# Reading an antibody interface through its substitutions

The target is a DUF721 domain-containing protein from Fibrobacteraceae: MMFAEDYPKKRRTDPKEHKLKSLTHAGVILAKVLSAGALGEKQYLFKLVSNIETLFGKPMSEHLKIVDLQDSVLVLKASNSVWKSESAYQKKAIIERCNGLLGVKYVKNIRFV

The starting antibody Fv, with heavy (HC) and light (LC) chains each numbered sequentially, is: VH: EVQLVQSGAEVKKPGSSVKVSCKASGYTSSRGYFSWVRQAPGQGLEWMGEILPIYGTAYYAQKFQGRVTITADESTSTAYMELSSLRSEDTAVYYCARTTILDNNRLLYWGQGTLVTVSS VL: NFMLTQPHSVSESPGKTVTISCTRSSGSIGDVYVQWYQQRPGSAPTTVIYRDDERPSGVPDRFSGSIDSSSNSASLTISGLKTEDEADYYCQSGGLFKKILVFGGGTKLTVL

The two are predicted to dock like this:
């Protein structure tokens, strides 16, 4: 995969069933997890999940899910082997976009499940 | 391109409050943080706090905790910074600045600044 | 919290190269991003470097940034100095896990 700016343009189809998670839900979760020191990595995971469409753009955000972030390793799941291979090829770019959103160099590697 | 336009200069008495506004216009209006930075005469830049309007969550520098309130109105793409219990040391130019959500520590766009003078 | 320390002033002649340092007092500078801002007298700051070494559109390539993990510092290097480069320069970084932004004290660059 490529980020939205690199992806061939979608011309005519807008599948409604591929909606990003509600920002209202993200807002409630964020308000409840702030300030806890034990939640440092979880606050990053939450921020990445809540902004997956901004991070990856369509259609990639519909085919790539963030499963976990642990010990600086981002765990991703791709919808099929084509998306997995494409995302693995772009590992460095994915890391850079995630860290840009986080504002820190926390993500150091990606693992696919 | 994003433009940030701040409210005009203010003269305040000690003990009062000031509320400075910052309106964003242009293509990307609501997806990044509004940050507030001040600069006293002859001094450096000092971060006061920030808000991410889509979540409504504000973060404050410890020095200003309890005196500053940062809010945003998503419908008008406007952020506000209110500083209370003003002292003469609060005389400064107050800047708003914006990040993008993908680079939340980068202050890419800066407002023109708002001079707040605190004198008796 | 942490501090970012910059030299108070630097000066150099047109055409030469200057380097402005920014040393982080605690926490690894390599775990965070460093930005650099230029502020000319009477003007709002503008970004010249972000994410350690990237230039926004319109910033000439004679501006460059770097990180030295061994000294826990960042540097802004300006080559081919021009009189228009005379300004105050601030480094800025943030905390790991905490939402804070910290500016360095600023460096006044004089171009003779």
């Amino acid at each position: 995969m490529m980020f939205a700016e690199d992806y061939p343009k979608k011309r005519r189809t807008d599948p409604k069933e591929h909606k990003l998670k509600s920002l209202t839900h993200a807002g409630v979760i964020l308000a409840k997890v702030l300030s806890a020191g034990a939640l440092g990595e979880k606050q990053y995971l939450f921020k990445l999940v809540s902004n997956i469409e901004t991070l990856f753009g369509k259609p990639m955000s519909e085919h790539l899910k963030i499963v976990d972030l642990q010990d600086s390793v981002l765990v991703l799941k791709a919808s099929n082997s084509v998306w997995k291979s494409e995302s693995a090829y772009q590992k460095k770019a994915i890391i850079e976009r995630c860290n840009g959103l986080l504002g820190v160099k926390y993500v150091k590697n990606i693992r696919f499940v | 391109e994003v433009q940030l336009v701040q409210s005009g200069a203010e003269v305040k008495k000690p003990g009062s409050s000031v509320k400075v506004s910052c309106k964003a216009s242009g293509y990307t209006s609501s997806r990044g943080y509004f940050s507030w930075v001040r600069q006293a005469p002859g001094q450096g830049l000092e971060w006061m706090g920030e808000i991410l309007p889509i979540y409504g969550t504000a973060y404050y520098a410890q020095k200003f905790q309890g005196r500053v309130t940062i809010t945003a109105d998503e419908s008008t793409s406007t952020a506000y910074m209110e500083l209370s219990s003003l002292r003469s040391e609060d005389t400064a130019v107050y800047y708003c600045a914006r990040t993008t959500i993908l680079d939340n520590n980068r202050l890419l766009y800066w407002g023109q600044g708002t001079l707040v003078t605190v004198s008796s | 919290n942490f501090m970012l320390t910059q030299p108070h002033s630097v000066s150099e002649s047109p055409g030469k190269t200057v380097t402005i340092s920014c040393t982080r007092s605690s926490g690894s500078i390599g775990d965070v991003y460093v930005q650099w801002y230029q502020q000319r007298p009477g003007s709002a700051p503008t970004t010249v470097i972000y994410r350690d070494d990237e230039r926004p559109s319109g910033v000439p390539d004679r501006f460059s940034g770097s990180i030295d993990s061994s000294s826990n510092s960042a540097s802004l290097t300006i080559s081919g100095l021009k009189t228009e480069d005379e300004a105050d320069y601030y480094c800025q970084s943030g905390g790991l896990f905490k939402k804070i932004l910290v500016f360095g004290g600023g460096t006044k660059l004089t171009v003779l």

All structures and binding outcomes here come from computed predictions, not measurements.

## 1. What does LC Gly95 to Ala do?

LC Gly95 only grazes target Val104 (residues without HC or LC are the target's). Predicted affinity increases greatly, and this variant becomes the reference, the design that later trials build on and are compared with.

The alanine merely brushes Tyr44 and Val104, but the pose shifts. LC Asp31 gains a salt bridge with Lys108 and LC Leu96 settles against Tyr106, while LC Gly30 loses a hydrogen bond to Lys105. Alanine may help by restricting a flexible loop.

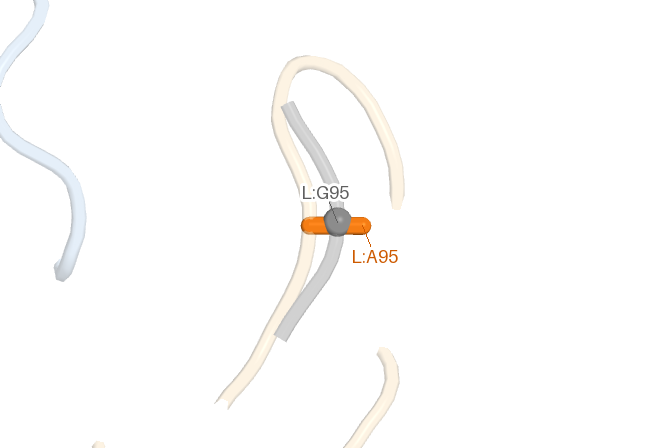
LC Gly95 to Ala, old side chain gray and new orange, with no target residue (otherwise blue) close enough to draw. Each close-up shows one of several predicted models, with close polar atoms joined by dashes; the discussion ignores those that don't recur across predictions.

## 2. What about LC Phe97 to Gly?

LC Phe97 lies against Gly40, Tyr44 and Tyr106, and its backbone hydrogen-bonds to Tyr44. The variant ranks far lower. Only the backbone bond survives, suggesting that the ring's packing matters greatly.

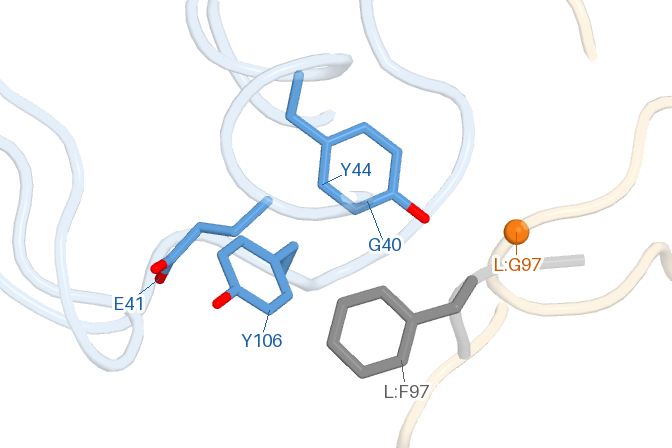
LC Phe97 to Gly, beside Gly40, Tyr44 and Tyr106.

## 3. How do HC Asn104 to Trp and LC Phe97 to Met fare?

HC Asn104 hydrogen-bonds to the Leu101 backbone, while LC Phe97 meets Gly40 and both tyrosines. The pair is predicted to be strongly deleterious. No reliable pose emerges, so contacts cannot show whether either substitution dominates.

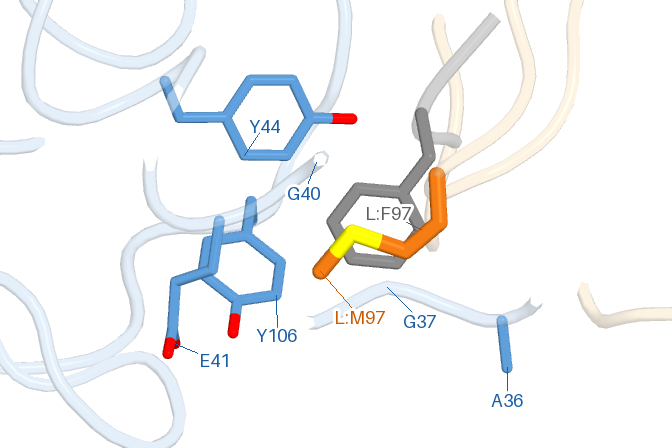
LC Phe97 to Met, near Gly40, Tyr44 and Tyr106.

## 4. What follows from HC Tyr27 to Asn and LC Val32 to Asp?

HC Tyr27 has no consistent target contact, and the LC Val32 backbone hydrogen-bonds to Lys105. Predicted affinity decreases sharply, and the pose is uncertain. A charge replacing valine might disturb the loop that holds Lys105, though either substitution could be responsible.

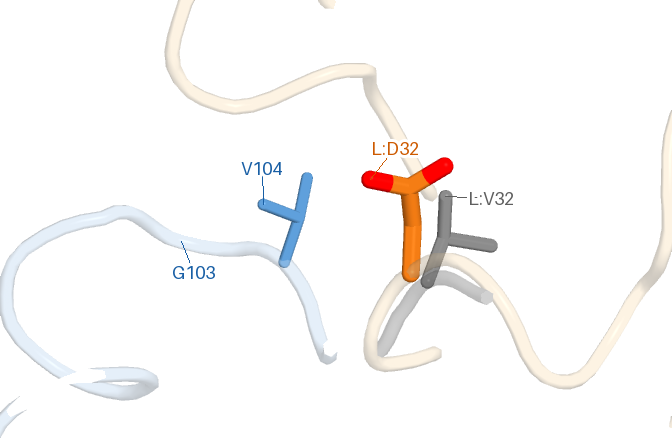
LC Val32 to Asp, overlaid on the reference pose near Gly103 and Val104.

## 5. Does LC Tyr33 to Phe matter?

LC Tyr33 rests against Asn99, Gly103, Val104 and Lys105. The substitution is predicted to be neutral, and the reference stays. Phenylalanine keeps these contacts, so the hydroxyl appears dispensable.

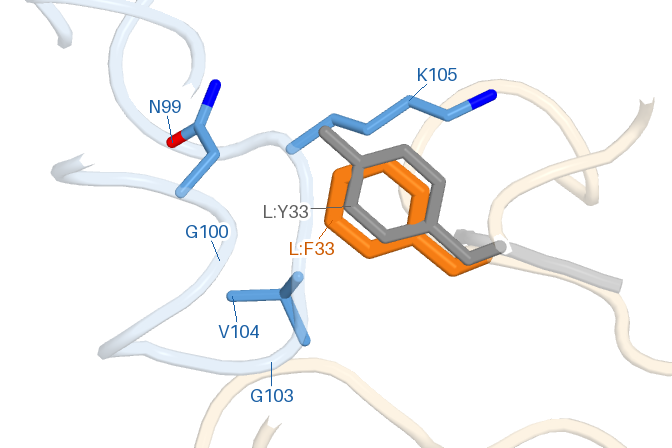
LC Tyr33 to Phe, with Asn99, Gly103, Val104 and Lys105.

## 6. What comes of HC Thr100 to Glu?

HC Thr100, in CDR-H3, makes no lasting target contact. The variant ranks higher and becomes the reference. Glutamate makes none either, and the shifted pose loses hydrogen bonds from HC Leu102 to Leu101 and HC Asn105 to Gly103. The contacts do not explain the gain.

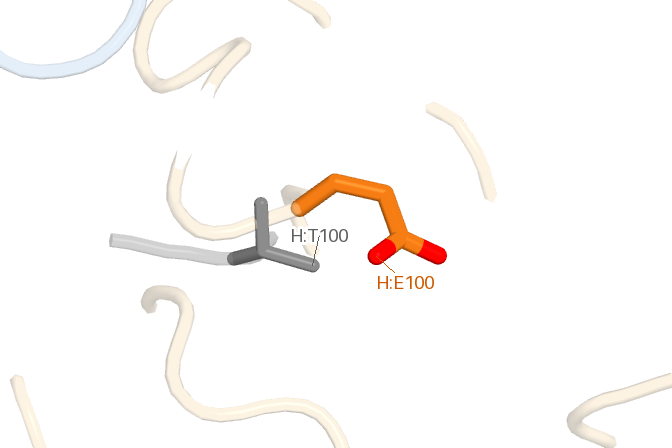
HC Thr100 to Glu, with no target residue close enough to draw.

## 7. Where do HC Leu52 to Ile and LC Asp31 to Arg lead?

HC Leu52 has no stable target partner. LC Asp31 forms a backbone bond with Lys105 and a salt bridge with Lys108. The predicted effect is negative.

The isoleucine remains unengaged. Arginine keeps the backbone bond and adds another hydrogen bond to Lys105, but sets a positive charge against Lys108. Repulsion plausibly outweighs the added bond, although the substitutions are not separated.

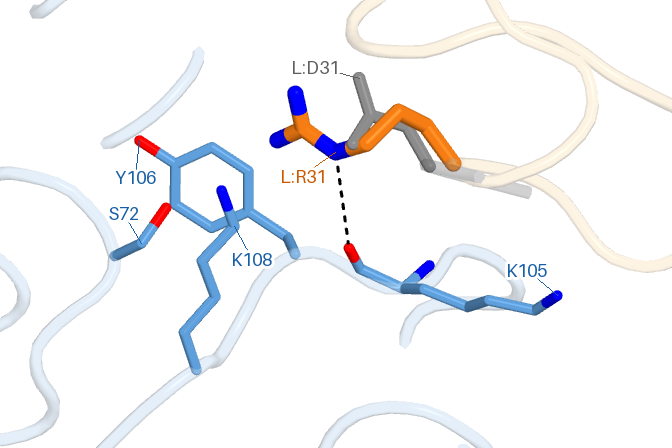
LC Asp31 to Arg, near Lys105, Tyr106 and Lys108.

## 8. What happens with LC Leu96 to Tyr and LC Lys99 to Val?

LC Leu96 nestles against Val104 and Tyr106, while LC Lys99 sits near the like-charged Lys47. Together, the substitutions are expected to reduce affinity greatly.

Tyrosine adds a hydrogen bond to the Lys105 backbone, and valine removes the like-charge pairing. However, the pose shifts, costing HC Asn104 its bonds to Gly100 and Leu101, and HC Asn105 its packing against Gly103. These losses may outweigh the local gains.

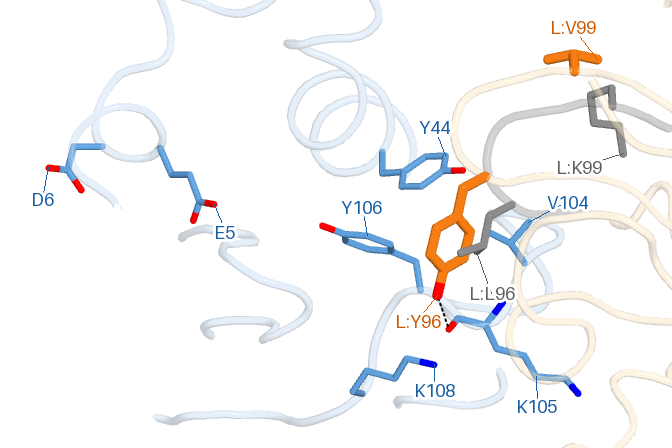
LC Leu96 to Tyr and LC Lys99 to Val, with Tyr44, Val104, Lys105 and Tyr106.

## 9. How do HC Tyr33 to Phe and LC Arg51 to Leu compare?

HC Tyr33 brushes Asp6 and Lys47, and LC Arg51 skims Glu96 and Gly100. This pair ranks far lower. Phenylalanine meets Met2, leucine loses contact, and the pose moves. HC Leu102 leaves Thr54 and HC Asn104 loses its bonds to Gly100 and Leu101, so a displaced CDR-H3 is a plausible cause.

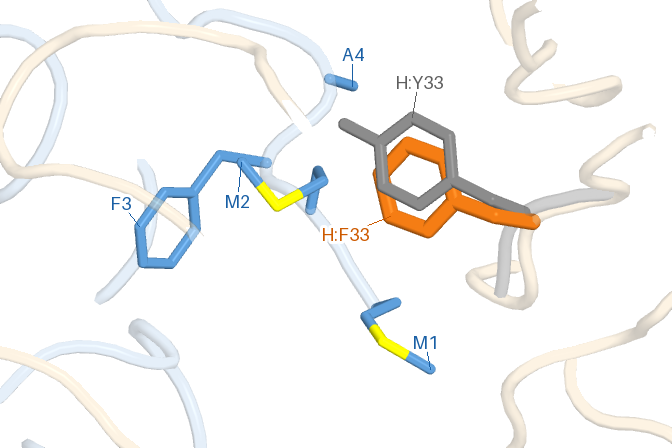
HC Tyr33 to Phe near Met1 through Ala4, with the reference overlaid on the new pose.

## 10. What does LC Phe97 to His change?

In the current reference, LC Phe97 contacts Phe3, Gly40, Tyr44 and Tyr106. Predicted affinity decreases steeply. Histidine retains the tyrosines but loses Phe3 and Gly40, and the shifted pose loosens CDR-H3 at Gly100 and Leu101. As with glycine, the site seems to miss a large nonpolar ring.

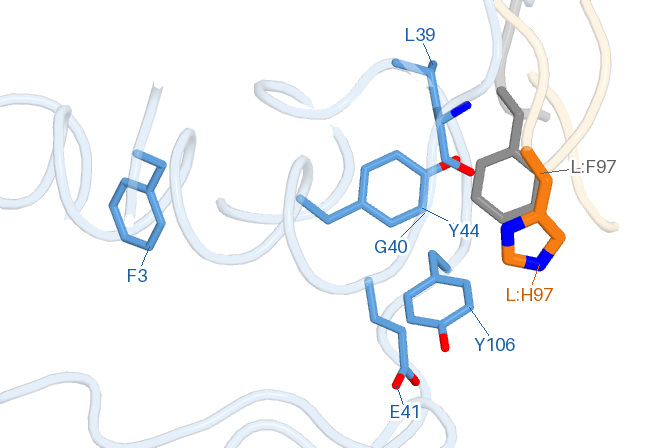
LC Phe97 to His, among Phe3, Gly40, Tyr44 and Tyr106.

## 11. Does HC Asn105 to Ser make a difference?

HC Asn105 leans on Gly103. The variant ranks about level and is not kept. Serine makes the same contact, suggesting that a smaller polar side chain suffices.

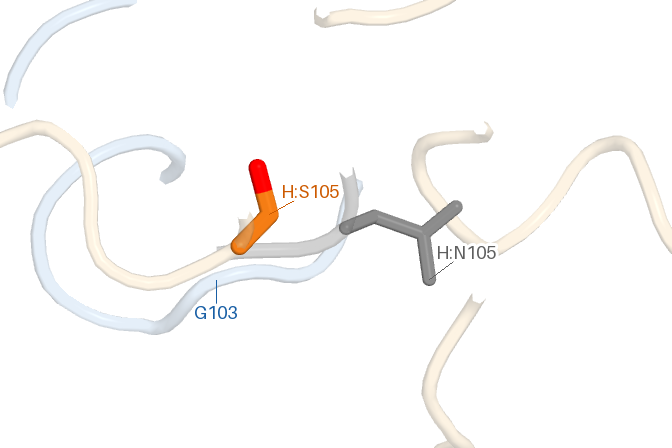
HC Asn105 to Ser, beside Gly103.

## 12. What about HC Tyr33 to Phe with LC Lys98 to Asp?

HC Tyr33 lightly contacts Asp6 and Lys47, and LC Lys98 grazes Phe3. The combination is predicted to be deleterious. The pose shifts, and neither new residue holds a target contact. Those light contacts may help position the binder, but neither substitution is tested alone.

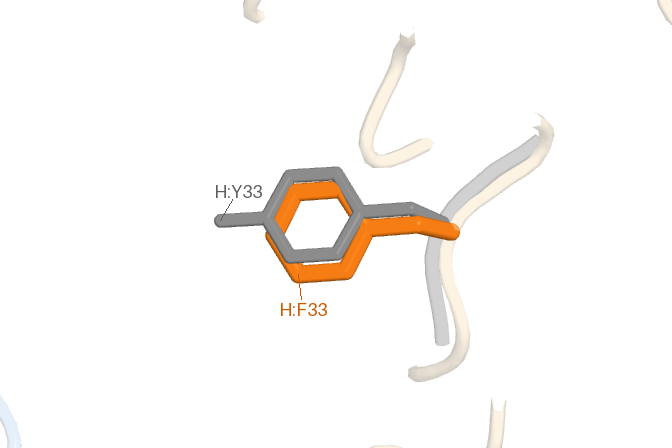
HC Tyr33 to Phe, with the reference overlaid on the new pose and no target residue near enough to draw.

## 13. How does HC Tyr59 to Phe fare?

HC Tyr59 sits against Glu5. Predicted affinity is essentially unchanged, and tyrosine stays. Phenylalanine loses the contact, which therefore seems to contribute little.

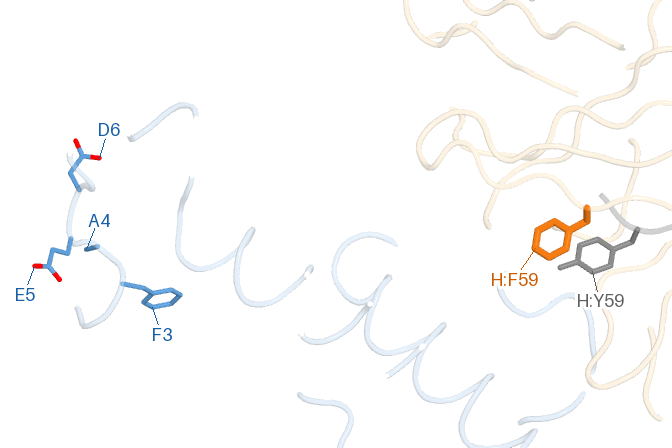
HC Tyr59 to Phe, near Phe3 through Asp6.

## 14. What do LC Ile29 to Leu and LC Tyr33 to Asp do?

LC Ile29 just reaches Lys105, while LC Tyr33 covers Asn99 and Gly103 through Lys105. The predicted effect is strongly negative, with no dependable pose. Since phenylalanine is tolerated in place of LC Tyr33, losing the ring is a reasonable suspect, though the leucine may contribute.

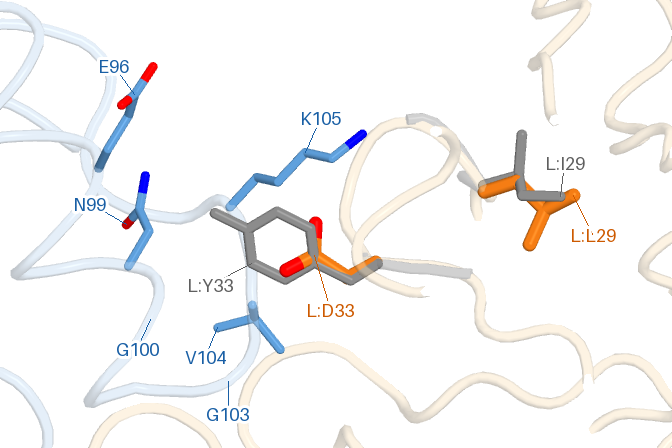
LC Tyr33 to Asp and LC Ile29 to Leu, overlaid on the reference pose near Asn99, Gly103, Val104 and Lys105.

## 15. What results from LC Ile29 to Glu and LC Arg51 to Lys?

LC Ile29 grazes Lys105, and LC Arg51 brushes Glu96 and Gly100. The variant ranks much lower. The same faint contacts persist in a shifted pose, leaving the drop unexplained.

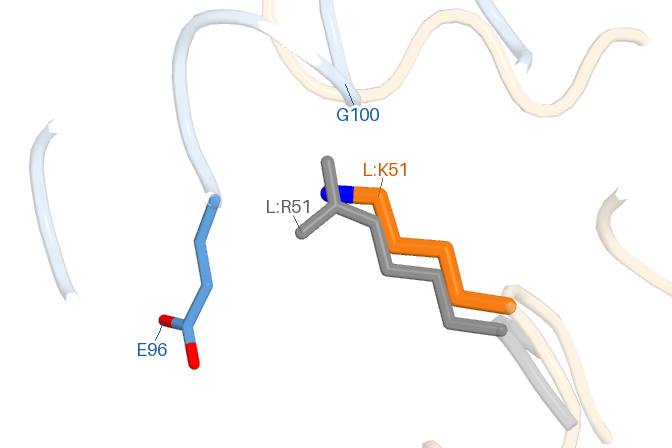
LC Arg51 to Lys near Glu96 and Gly100, with the reference overlaid on the new pose.

## 16. How do LC Phe97 to Gly and LC Lys99 to Val combine?

LC Phe97 occupies the patch around Tyr44 and Tyr106, and LC Lys99 neighbors Lys47. The pair is expected to reduce affinity severely, and the binder cannot be placed reliably. Removing a possible repulsion apparently cannot compensate for the missing ring.

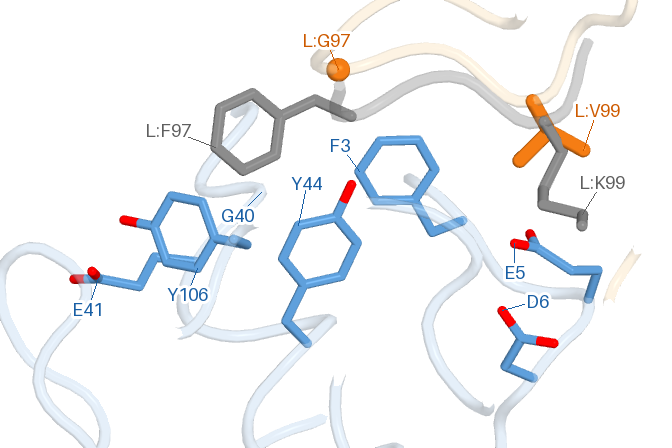
LC Phe97 to Gly and LC Lys99 to Val, overlaid on the reference pose near Phe3, Gly40, Tyr44 and Tyr106.

## 17. What happens with HC Asp103 to Asn and HC Arg106 to Val?

HC Asp103 skims Gly100, and HC Arg106 has no persistent target contact. Predicted affinity increases, and both substitutions are kept.

Their own contacts are unchanged, but HC Ile101 now meets Thr54, HC Asn105 regains its bond to the Gly103 backbone, and LC Arg51 hydrogen-bonds to the Glu96 backbone. The pair may let CDR-H3 settle more snugly, though neither can be credited alone.

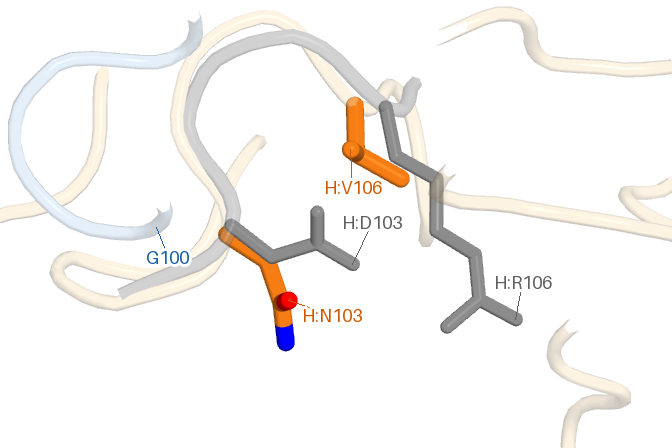
HC Asp103 to Asn and HC Arg106 to Val, with Gly100.

## What does this target want from a binder?

The best design carries LC Gly95 to Ala, HC Thr100 to Glu, HC Asp103 to Asn and HC Arg106 to Val. It ranks far higher than the start and has a confidently predicted interface: VH: EVQLVQSGAEVKKPGSSVKVSCKASGYTSSRGYFSWVRQAPGQGLEWMGEILPIYGTAYYAQKFQGRVTITADESTSTAYMELSSLRSEDTAVYYCARTEILNNNVLLYWGQGTLVTVSS VL: NFMLTQPHSVSESPGKTVTISCTRSSGSIGDVYVQWYQQRPGSAPTTVIYRDDERPSGVPDRFSGSIDSSSNSASLTISGLKTEDEADYYCQSGALFKKILVFGGGTKLTVL

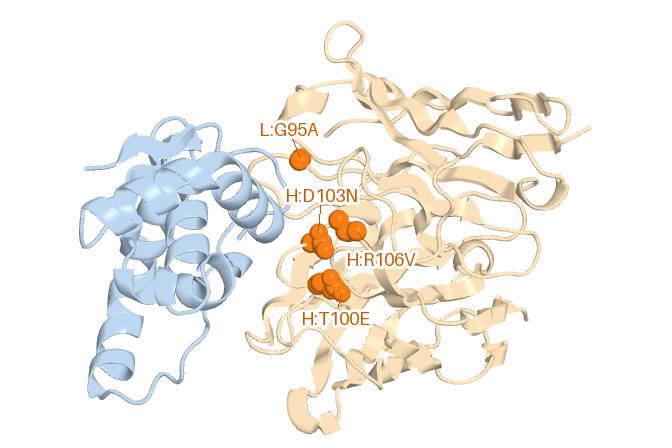
The final complex, target pale blue and binder pale orange, with side chains that differ from the start as orange spheres.

The predictions favor a large nonpolar ring at LC Phe97, against Gly40, Tyr44 and Tyr106. Along the target loop around Lys105, they favor tyrosine or phenylalanine at LC position 33, and probably leucine at LC position 96. Acidic LC Asp31 and LC Asp52 complement Lys108 and Lys105, respectively.

In the modelled CDR-H3, nonpolar HC Ile101 and HC Leu102 cover Thr54 and Leu101, while polar HC Asn104 and HC Asn105 hydrogen-bond to the target backbone. Serine is tolerated in place of the latter.

The predicted gains come from loop positions with little or no target contact. The changes to avoid are losing the LC Phe97 ring and, on the weaker evidence of paired substitutions, placing positive charge beside Lys108, adding acids at LC positions 29, 32 or 33, or gaining a local contact while pulling CDR-H3 away from Gly100 and Leu101.